# Mutating a minibinder against the phosphocarrier protein HPr

The target was the phosphocarrier protein HPr from the Terrabacteria group.

Target sequence: MLRVNIMINNETGLHARPAALFAQTAQQFKSKVTISHAGNHGDAKSVLNILGLGICKGTEILVEADGVDERDALKALQNLVESNFTNTQFLVNDPGRKE

Starting binder sequence: SAREAELERLFRRLERYVKAGDRAKSVEALNDFLTEIMLEGPVDLVVRGRRLYLSARIGSRIFALVMPVSSEVARAVQ

Predicted complex (target, then binder):
Amino acid sequence: MLRVNIMINNETGLHARPAALFAQTAQQFKSKVTISHAGNHGDAKSVLNILGLGICKGTEILVEADGVDERDALKALQNLVESNFTNTQFLVNDPGRKE
Amino acid sequence: SAREAELERLFRRLERYVKAGDRAKSVEALNDFLTEIMLEGPVDLVVRGRRLYLSARIGSRIFALVMPVSSEVARAVQ
Repeated sequence: MLRVNIMINNETGLHARPAALFAQTAQQFKSKVTISHAGNHGDAKSVLNILGLGICKGTEILVEADGVDERDALKALQNLVESNFTNTQFLVNDPGRKE
Repeated sequence: SAREAELERLFRRLERYVKAGDRAKSVEALNDFLTEIMLEGPVDLVVRGRRLYLSARIGSRIFALVMPVSSEVARAVQ
């Protein structure tokens, strides 16, 4: 199991499209991925769970991954957030992908 | 389009489980639909009177649904 703290700095936090992108990115990995904020937690592969955490701009979240691809999962999620939700190379339905 | 067809498929699946009263499957289908439709544009989710009201517009297509509130769904809308 690995974990990382990620600062959420985009204007909307993890709501709407950013929440969907976060969940979709996590879904690409076999590892269990858990997101935590303010003593609450949820399945990072569930957009409903992410939305329920109320993650706003300026929030630091804890992301945990446990599985065979745990490092890749955390790296992908960290890159997604650090790119302000523009690095979507792991998404099947990303409008910016070839095909 | 293939994208619109996928959204329709996910929405019809959600409608079927909601009509059937299968709470667990309804939440799973809701999550699947929301994960995809939120990539396309704004989605209105409102909880009122123990019901969730969902609406979204993609071009001229309006997706609208009313379903019972679960604790998971209520938490997500707050």

All structures and binding outcomes here were predicted by a model, not measured.

## Trial 1: T to I at position 35, E to K at position 72

In the binder's second helix, T35 lay against target Q24; in its third, E72 hydrogen-bonded to target N49. The mutations were predicted to be neutral, so the starting design remained the incumbent. I35 added contacts with target A23 and V47, while K72 lost the hydrogen bond and packing elsewhere thinned. Gains and losses may have cancelled.

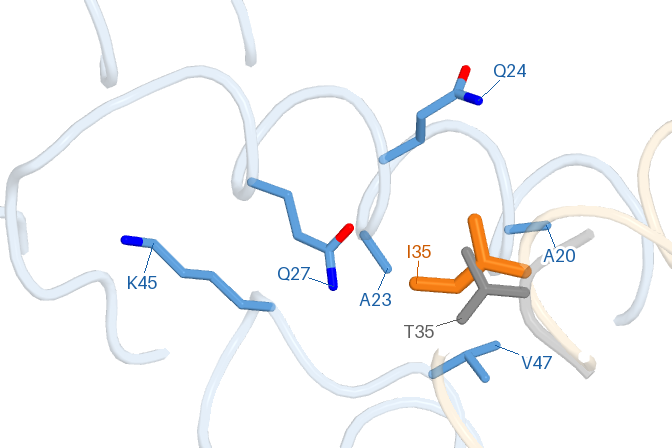
T to I at position 35 near target A23, Q24 and V47, with the old side chain gray, the new orange and target residues blue. Dashes in these pictures mark polar contacts in a single prediction; the text follows the consensus of the predictions, so the two can differ.

## Trial 2: R to Q at position 3, L to I at position 34

R3, in the first helix, grazed target N93, and L34 rested on target V47 and L48. The model rated the variant far less likely to bind. It had no reliable pose, leaving no contacts to explain why.

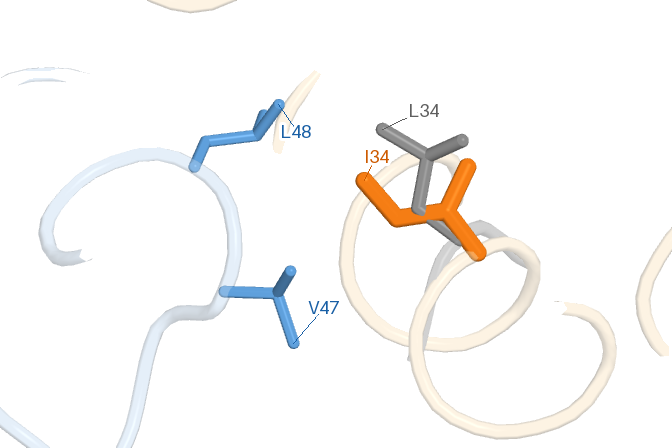
L to I at position 34, with target V47 and L48.

## Trial 3: V to P at position 27, L to A at position 30

Both second-helix residues met target L48, V27 only faintly. The pair was predicted to be strongly deleterious, and the binder could not be placed confidently. Proline may have disrupted the helix, or alanine removed useful nonpolar contact.

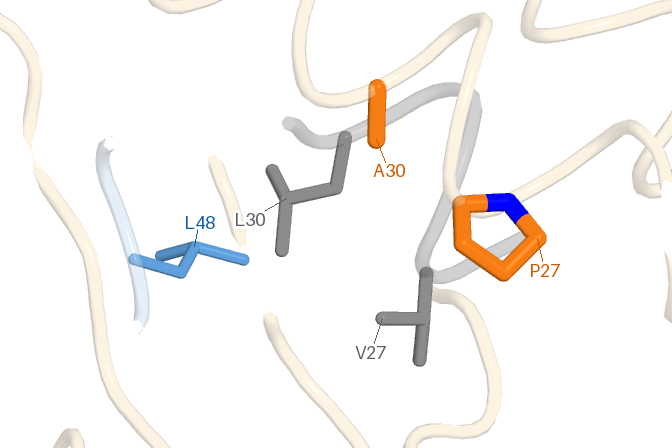
V to P at position 27 and L to A at position 30, with target L48.

## Trial 4: V to I at position 27, N to D at position 31, P to D at position 42

V27 brushed target L48, and loop residue P42 had no lasting contact. N31 hydrogen-bonded to target S46 and the backbone of target V47 and L48. Predicted to be beneficial together, all three mutations entered the incumbent.

D31 kept the bonds to target S46 and V47 and now packed against target L48, while contacts at the other two positions were unchanged. Target V47 and L48 begin a helix, where exposed backbone NH groups tend to welcome negative charge. That could favor aspartate, although its effect was not isolated.

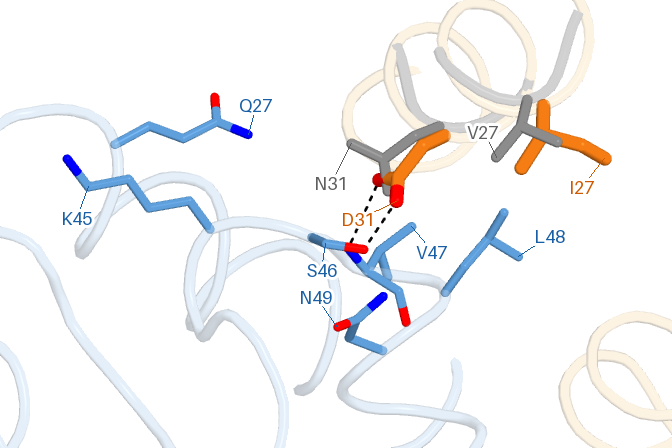
N to D at position 31 and V to I at position 27, with target S46, V47 and L48.

## Trial 5: R to K at position 12, M to L at position 38

R12 had no stable target partner, whereas M38, late in the second helix, touched target A16 and L51. Binding became less likely, by the model. L38 retained only target A16. Its shorter reach may have mattered, but so may the mutation at position 12.

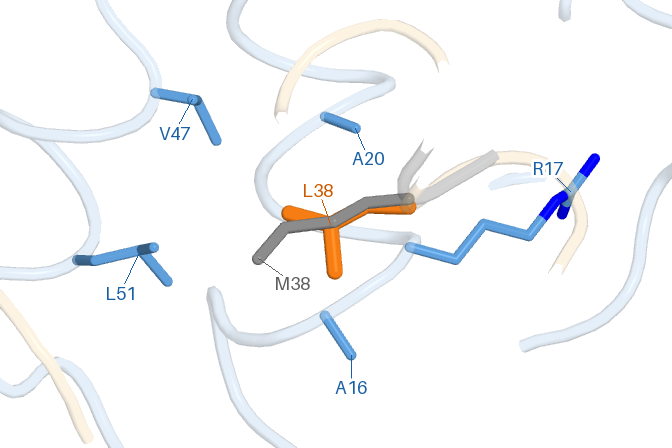
M to L at position 38, with target A16 and L51.

## Trial 6: D to N at position 31, E to K at position 36, A to L at position 76

D31 bonded to target S46 and V47, E36 bonded to target Q24, and third-helix A76 sat against target L51. The prediction was strongly deleterious. N31 still made its hydrogen bonds, K36 lost the one to target Q24, and L76 met target G52 instead. Removing two negative charges was one plausible cause.

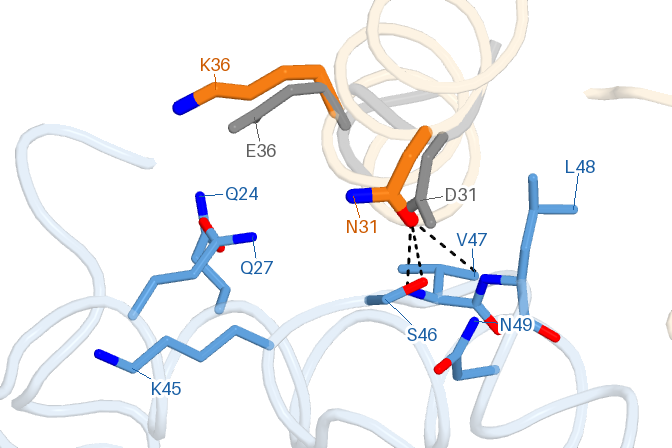
D to N at position 31 and E to K at position 36, with target Q24 and S46.

## Trial 7: L to M at position 34, V to W at position 73

L34 now only skimmed target V47 and L48, and third-helix V73 made no consistent contact. This pair was predicted to be deleterious. M34 stayed peripheral, while W73 bonded to the backbone of target L48 and leaned on target L51. These added contacts did not explain the decline.

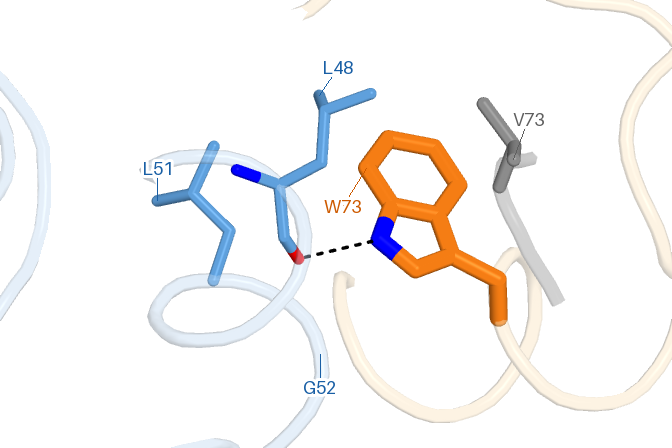
V to W at position 73, with target L48, L51 and G52.

## Trial 8: A to K at position 24, M to L at position 38

A24, in the second helix, lacked a steady partner; M38 touched target A16 and L51. The variant was more likely to bind, by the model, and became the incumbent.

L38 again kept only target A16, K24 made no lasting contact, and D31 gained a bond to the backbone of target L48. Trial 5 shared both the leucine and that bond, so the accompanying mutations probably made the difference. K24 might have acted through helix stability or overall charge.

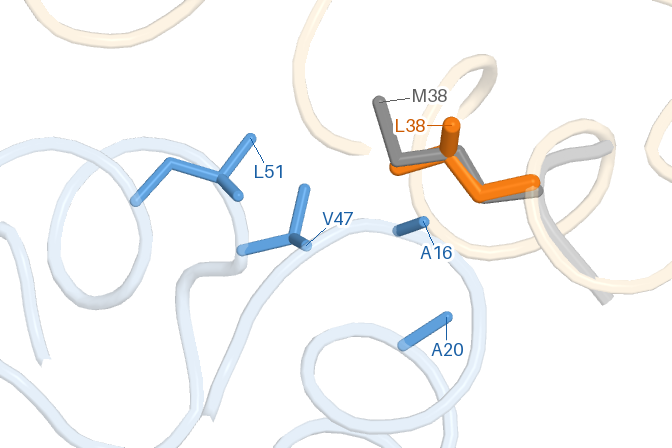
M to L at position 38, with target A16, A20, V47 and L51.

## Trial 9: L to M at position 30, L to F at position 38, E to I at position 40

L30 contacted target L48, L38 contacted target A16, and E40 grazed target P95. The combination was predicted to be highly deleterious. M30 kept its partner, I40 had none, and F38 spread onto target A20 and V47. The ring may have crowded nearby T35, whose backbone bond to target Q24 disappeared.

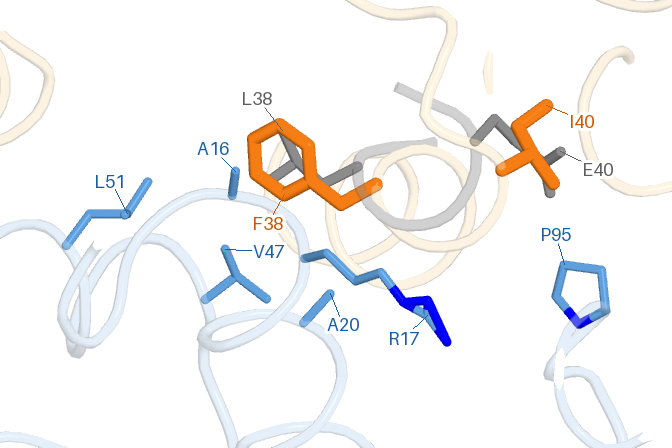
L to F at position 38 and E to I at position 40, with target A16, A20, V47 and P95.

## Trial 10: T to G at position 35, L to A at position 38

T35 nestled against target Q24 and V47, and L38 against target A16. Shrinking both made predicted binding much less likely. G35 preserved the backbone bond to target Q24 but lost the packing, and A38 hardly reached the target. Lost surface contact and glycine's poor fit in helices could both have contributed.

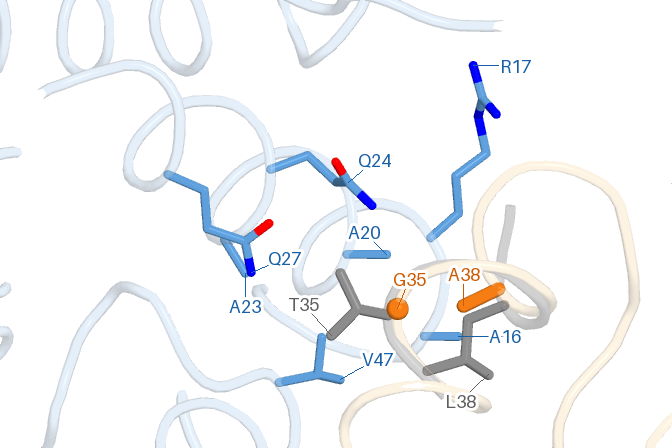
T to G at position 35 and L to A at position 38, with target A16, Q24 and V47.

## Trial 11: L to I at position 34, E to N at position 40

L34 lightly touched target V47 and L48, as E40 did target P95. The model judged the mutations strongly deleterious. N40 stayed marginal, and I34 settled on target V47, while T35 lost its hold on target Q24 and V47. Isoleucine, which branches near the backbone, may have displaced its neighbor.

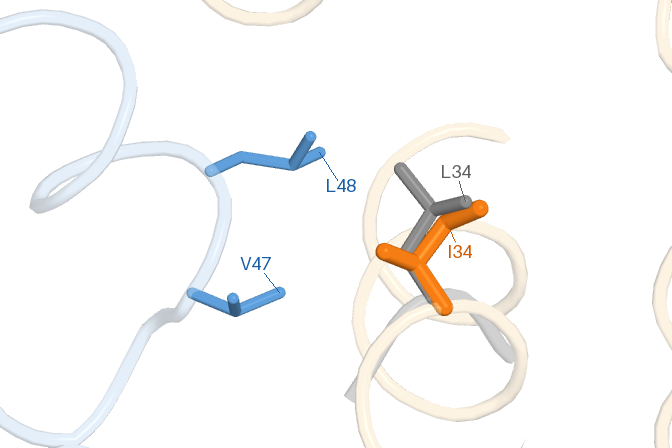
L to I at position 34, beside target V47 and L48.

## Trial 12: L to I at position 30, D to E at position 31

L30 rested on target L48, and D31 bonded to target S46, V47 and L48. The resulting design was far less likely to bind, by the model. E31 kept those bonds, but I30 scarcely reached target L48, and T35 and A76 lost packing on target V47 and L51, respectively. Accommodating the longer glutamate may have loosened the surrounding fit.

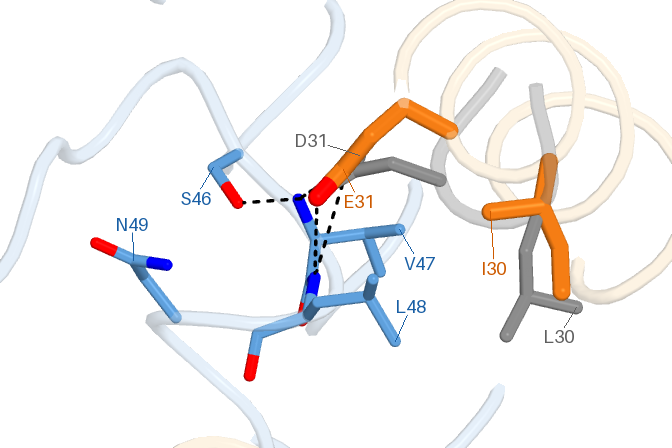
D to E at position 31 and L to I at position 30, with target S46, V47 and L48.

## Trial 13: R to K at position 3, D to R at position 31

R3 now lay against target N93, while D31 capped the target helix after S46. A large deleterious effect was predicted, and no dependable pose emerged. Long, positive arginine probably suited the backbone NH groups poorly.

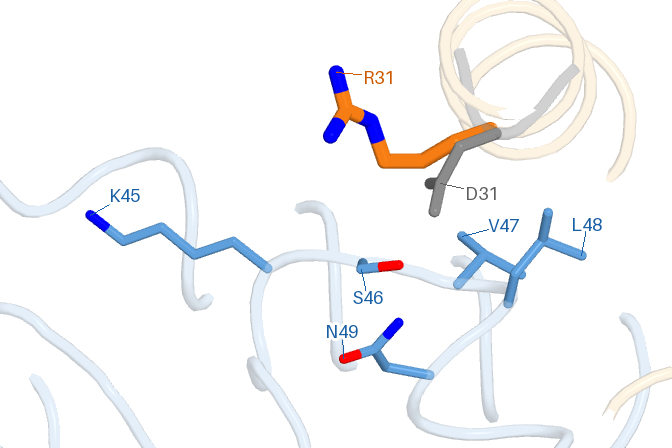
D to R at position 31, with target S46, V47 and L48.

## Trial 14: R to S at position 3, L to H at position 39

R3 met target N93, and L39, near the second helix's end, covered target A20, L21 and P95. Modelled binding became far less likely. Without a trustworthy pose, the cause remained unclear, though every variant mutated at position 3 had shared this fate.

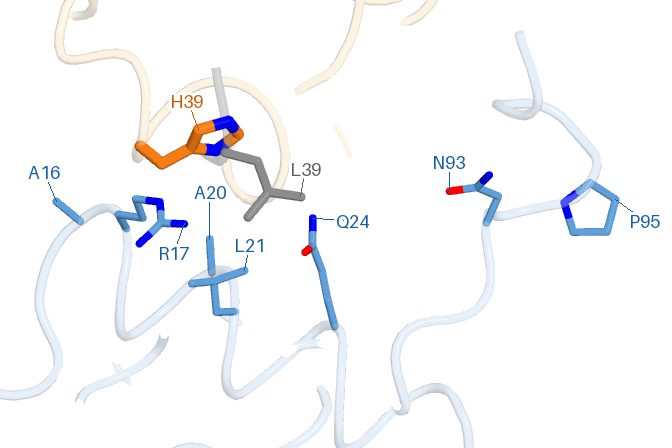
L to H at position 39, with target A20, L21 and P95.

## Trial 15: D to S at position 31, E to R at position 36

D31 bonded to target S46, V47 and L48, and E36 to target Q24. Replacing both acids was predicted to be strongly deleterious. S31 missed the bond to target L48, and both R36 and T35 lacked bonds to target Q24. As in trial 6, lost charge and hydrogen bonding were plausible causes.

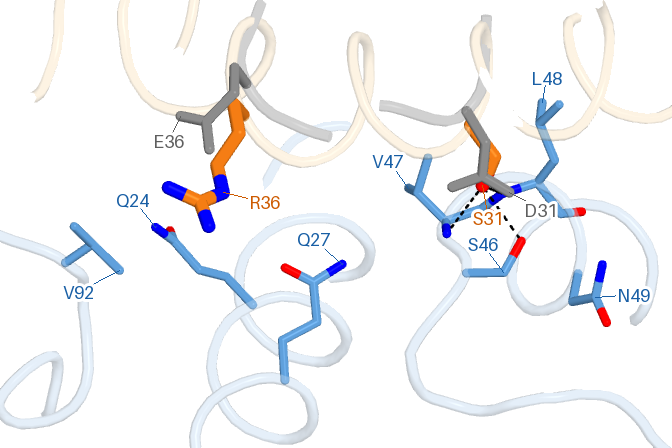
D to S at position 31 and E to R at position 36, with target Q24, S46 and L48.

## Trial 16: D to M at position 31, A to Y at position 76

D31 held target S46 through L48, and A76 touched target L51. The model found binding much less likely and offered no convincing pose. Methionine could hardly replace aspartate's hydrogen bonds, and tyrosine may have been too bulky.

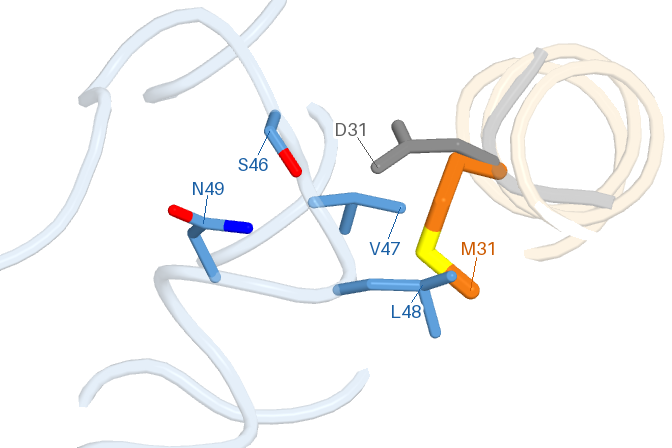
D to M at position 31, laid onto the earlier design's pose, with target S46, V47 and L48.

## Trial 17: L to A at position 39, D to K at position 44

L39 covered target A20, L21 and P95, while D44, in the first strand, had no regular partner. The pair was predicted to be beneficial and was carried forward. A39 gave up that packing, but its backbone bonded to target R17; K44 made no stable contact. A smaller side chain may have eased the helix's approach, although the charge reversal could also have helped.

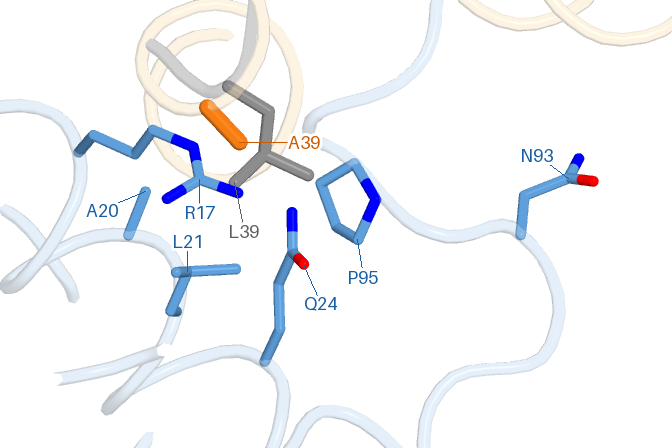
L to A at position 39, with target R17, A20 and L21.

## Trial 18: A to W at position 39, V to Y at position 77

A39 bonded to target R17, and third-helix V77 brushed target L48. By the model, this variant was far less likely to bind. W39 added contacts with target L21, Q24 and L91, and Y77 engaged target L48, L51 and G52. However, the pose shifted, and T35 and E36 lost their bonds to target Q24. The large rings apparently gained contact at the expense of the existing fit.

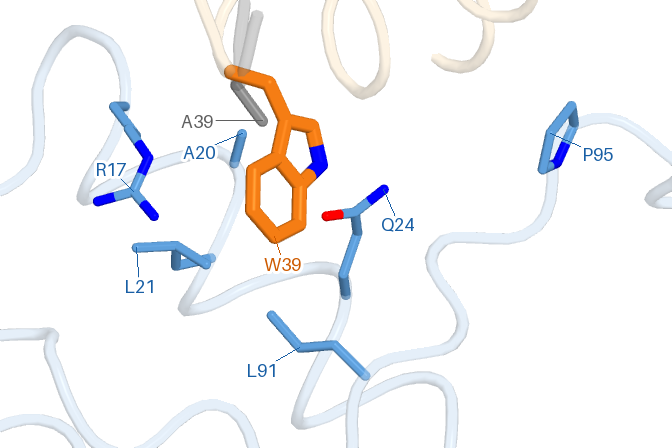
A to W at position 39, with target R17, L21, Q24 and L91.

## The final design

The best design came from trial 17 and combined the mutations of trials 4, 8 and 17. It was predicted to be far more likely to bind than the start, with a confidently modelled interface.

Final sequence: SAREAELERLFRRLERYVKAGDRKKSIEALDDFLTEILAEGDVKLVVRGRRLYLSARIGSRIFALVMPVSSEVARAVQ

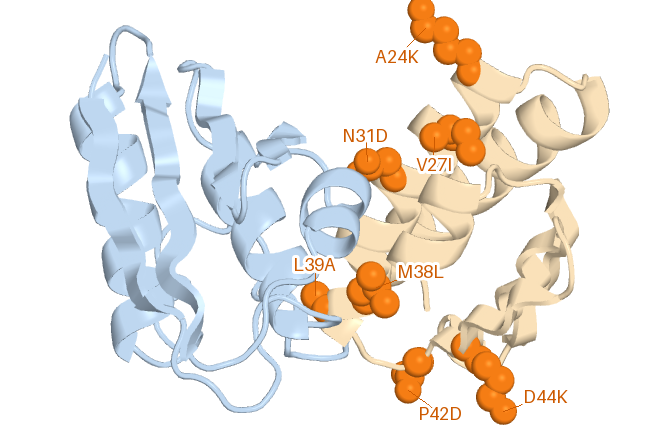
The final complex, with the target pale blue, the binder pale orange and side chains differing from the start as orange spheres.

## What the predictions favored

The binder's second helix carried most of the interface. The predictions favored aspartate at position 31, a short, negative acceptor for target S46 and the backbone of target V47 and L48. Around it, they favored nonpolar L30 against target L48, T35 against target Q24 and V47, acidic E36 bonding to target Q24, and medium-sized L38 on target A16. Alanine sufficed at position 39, beside target R17, and at position 76, against target L51.

They disfavored replacing D31, positive charge at position 36, isoleucine at position 34, proline or glycine within the second helix, and added aromatic bulk at the interface. Because every trial combined mutations, each of these single-position preferences remains an inference.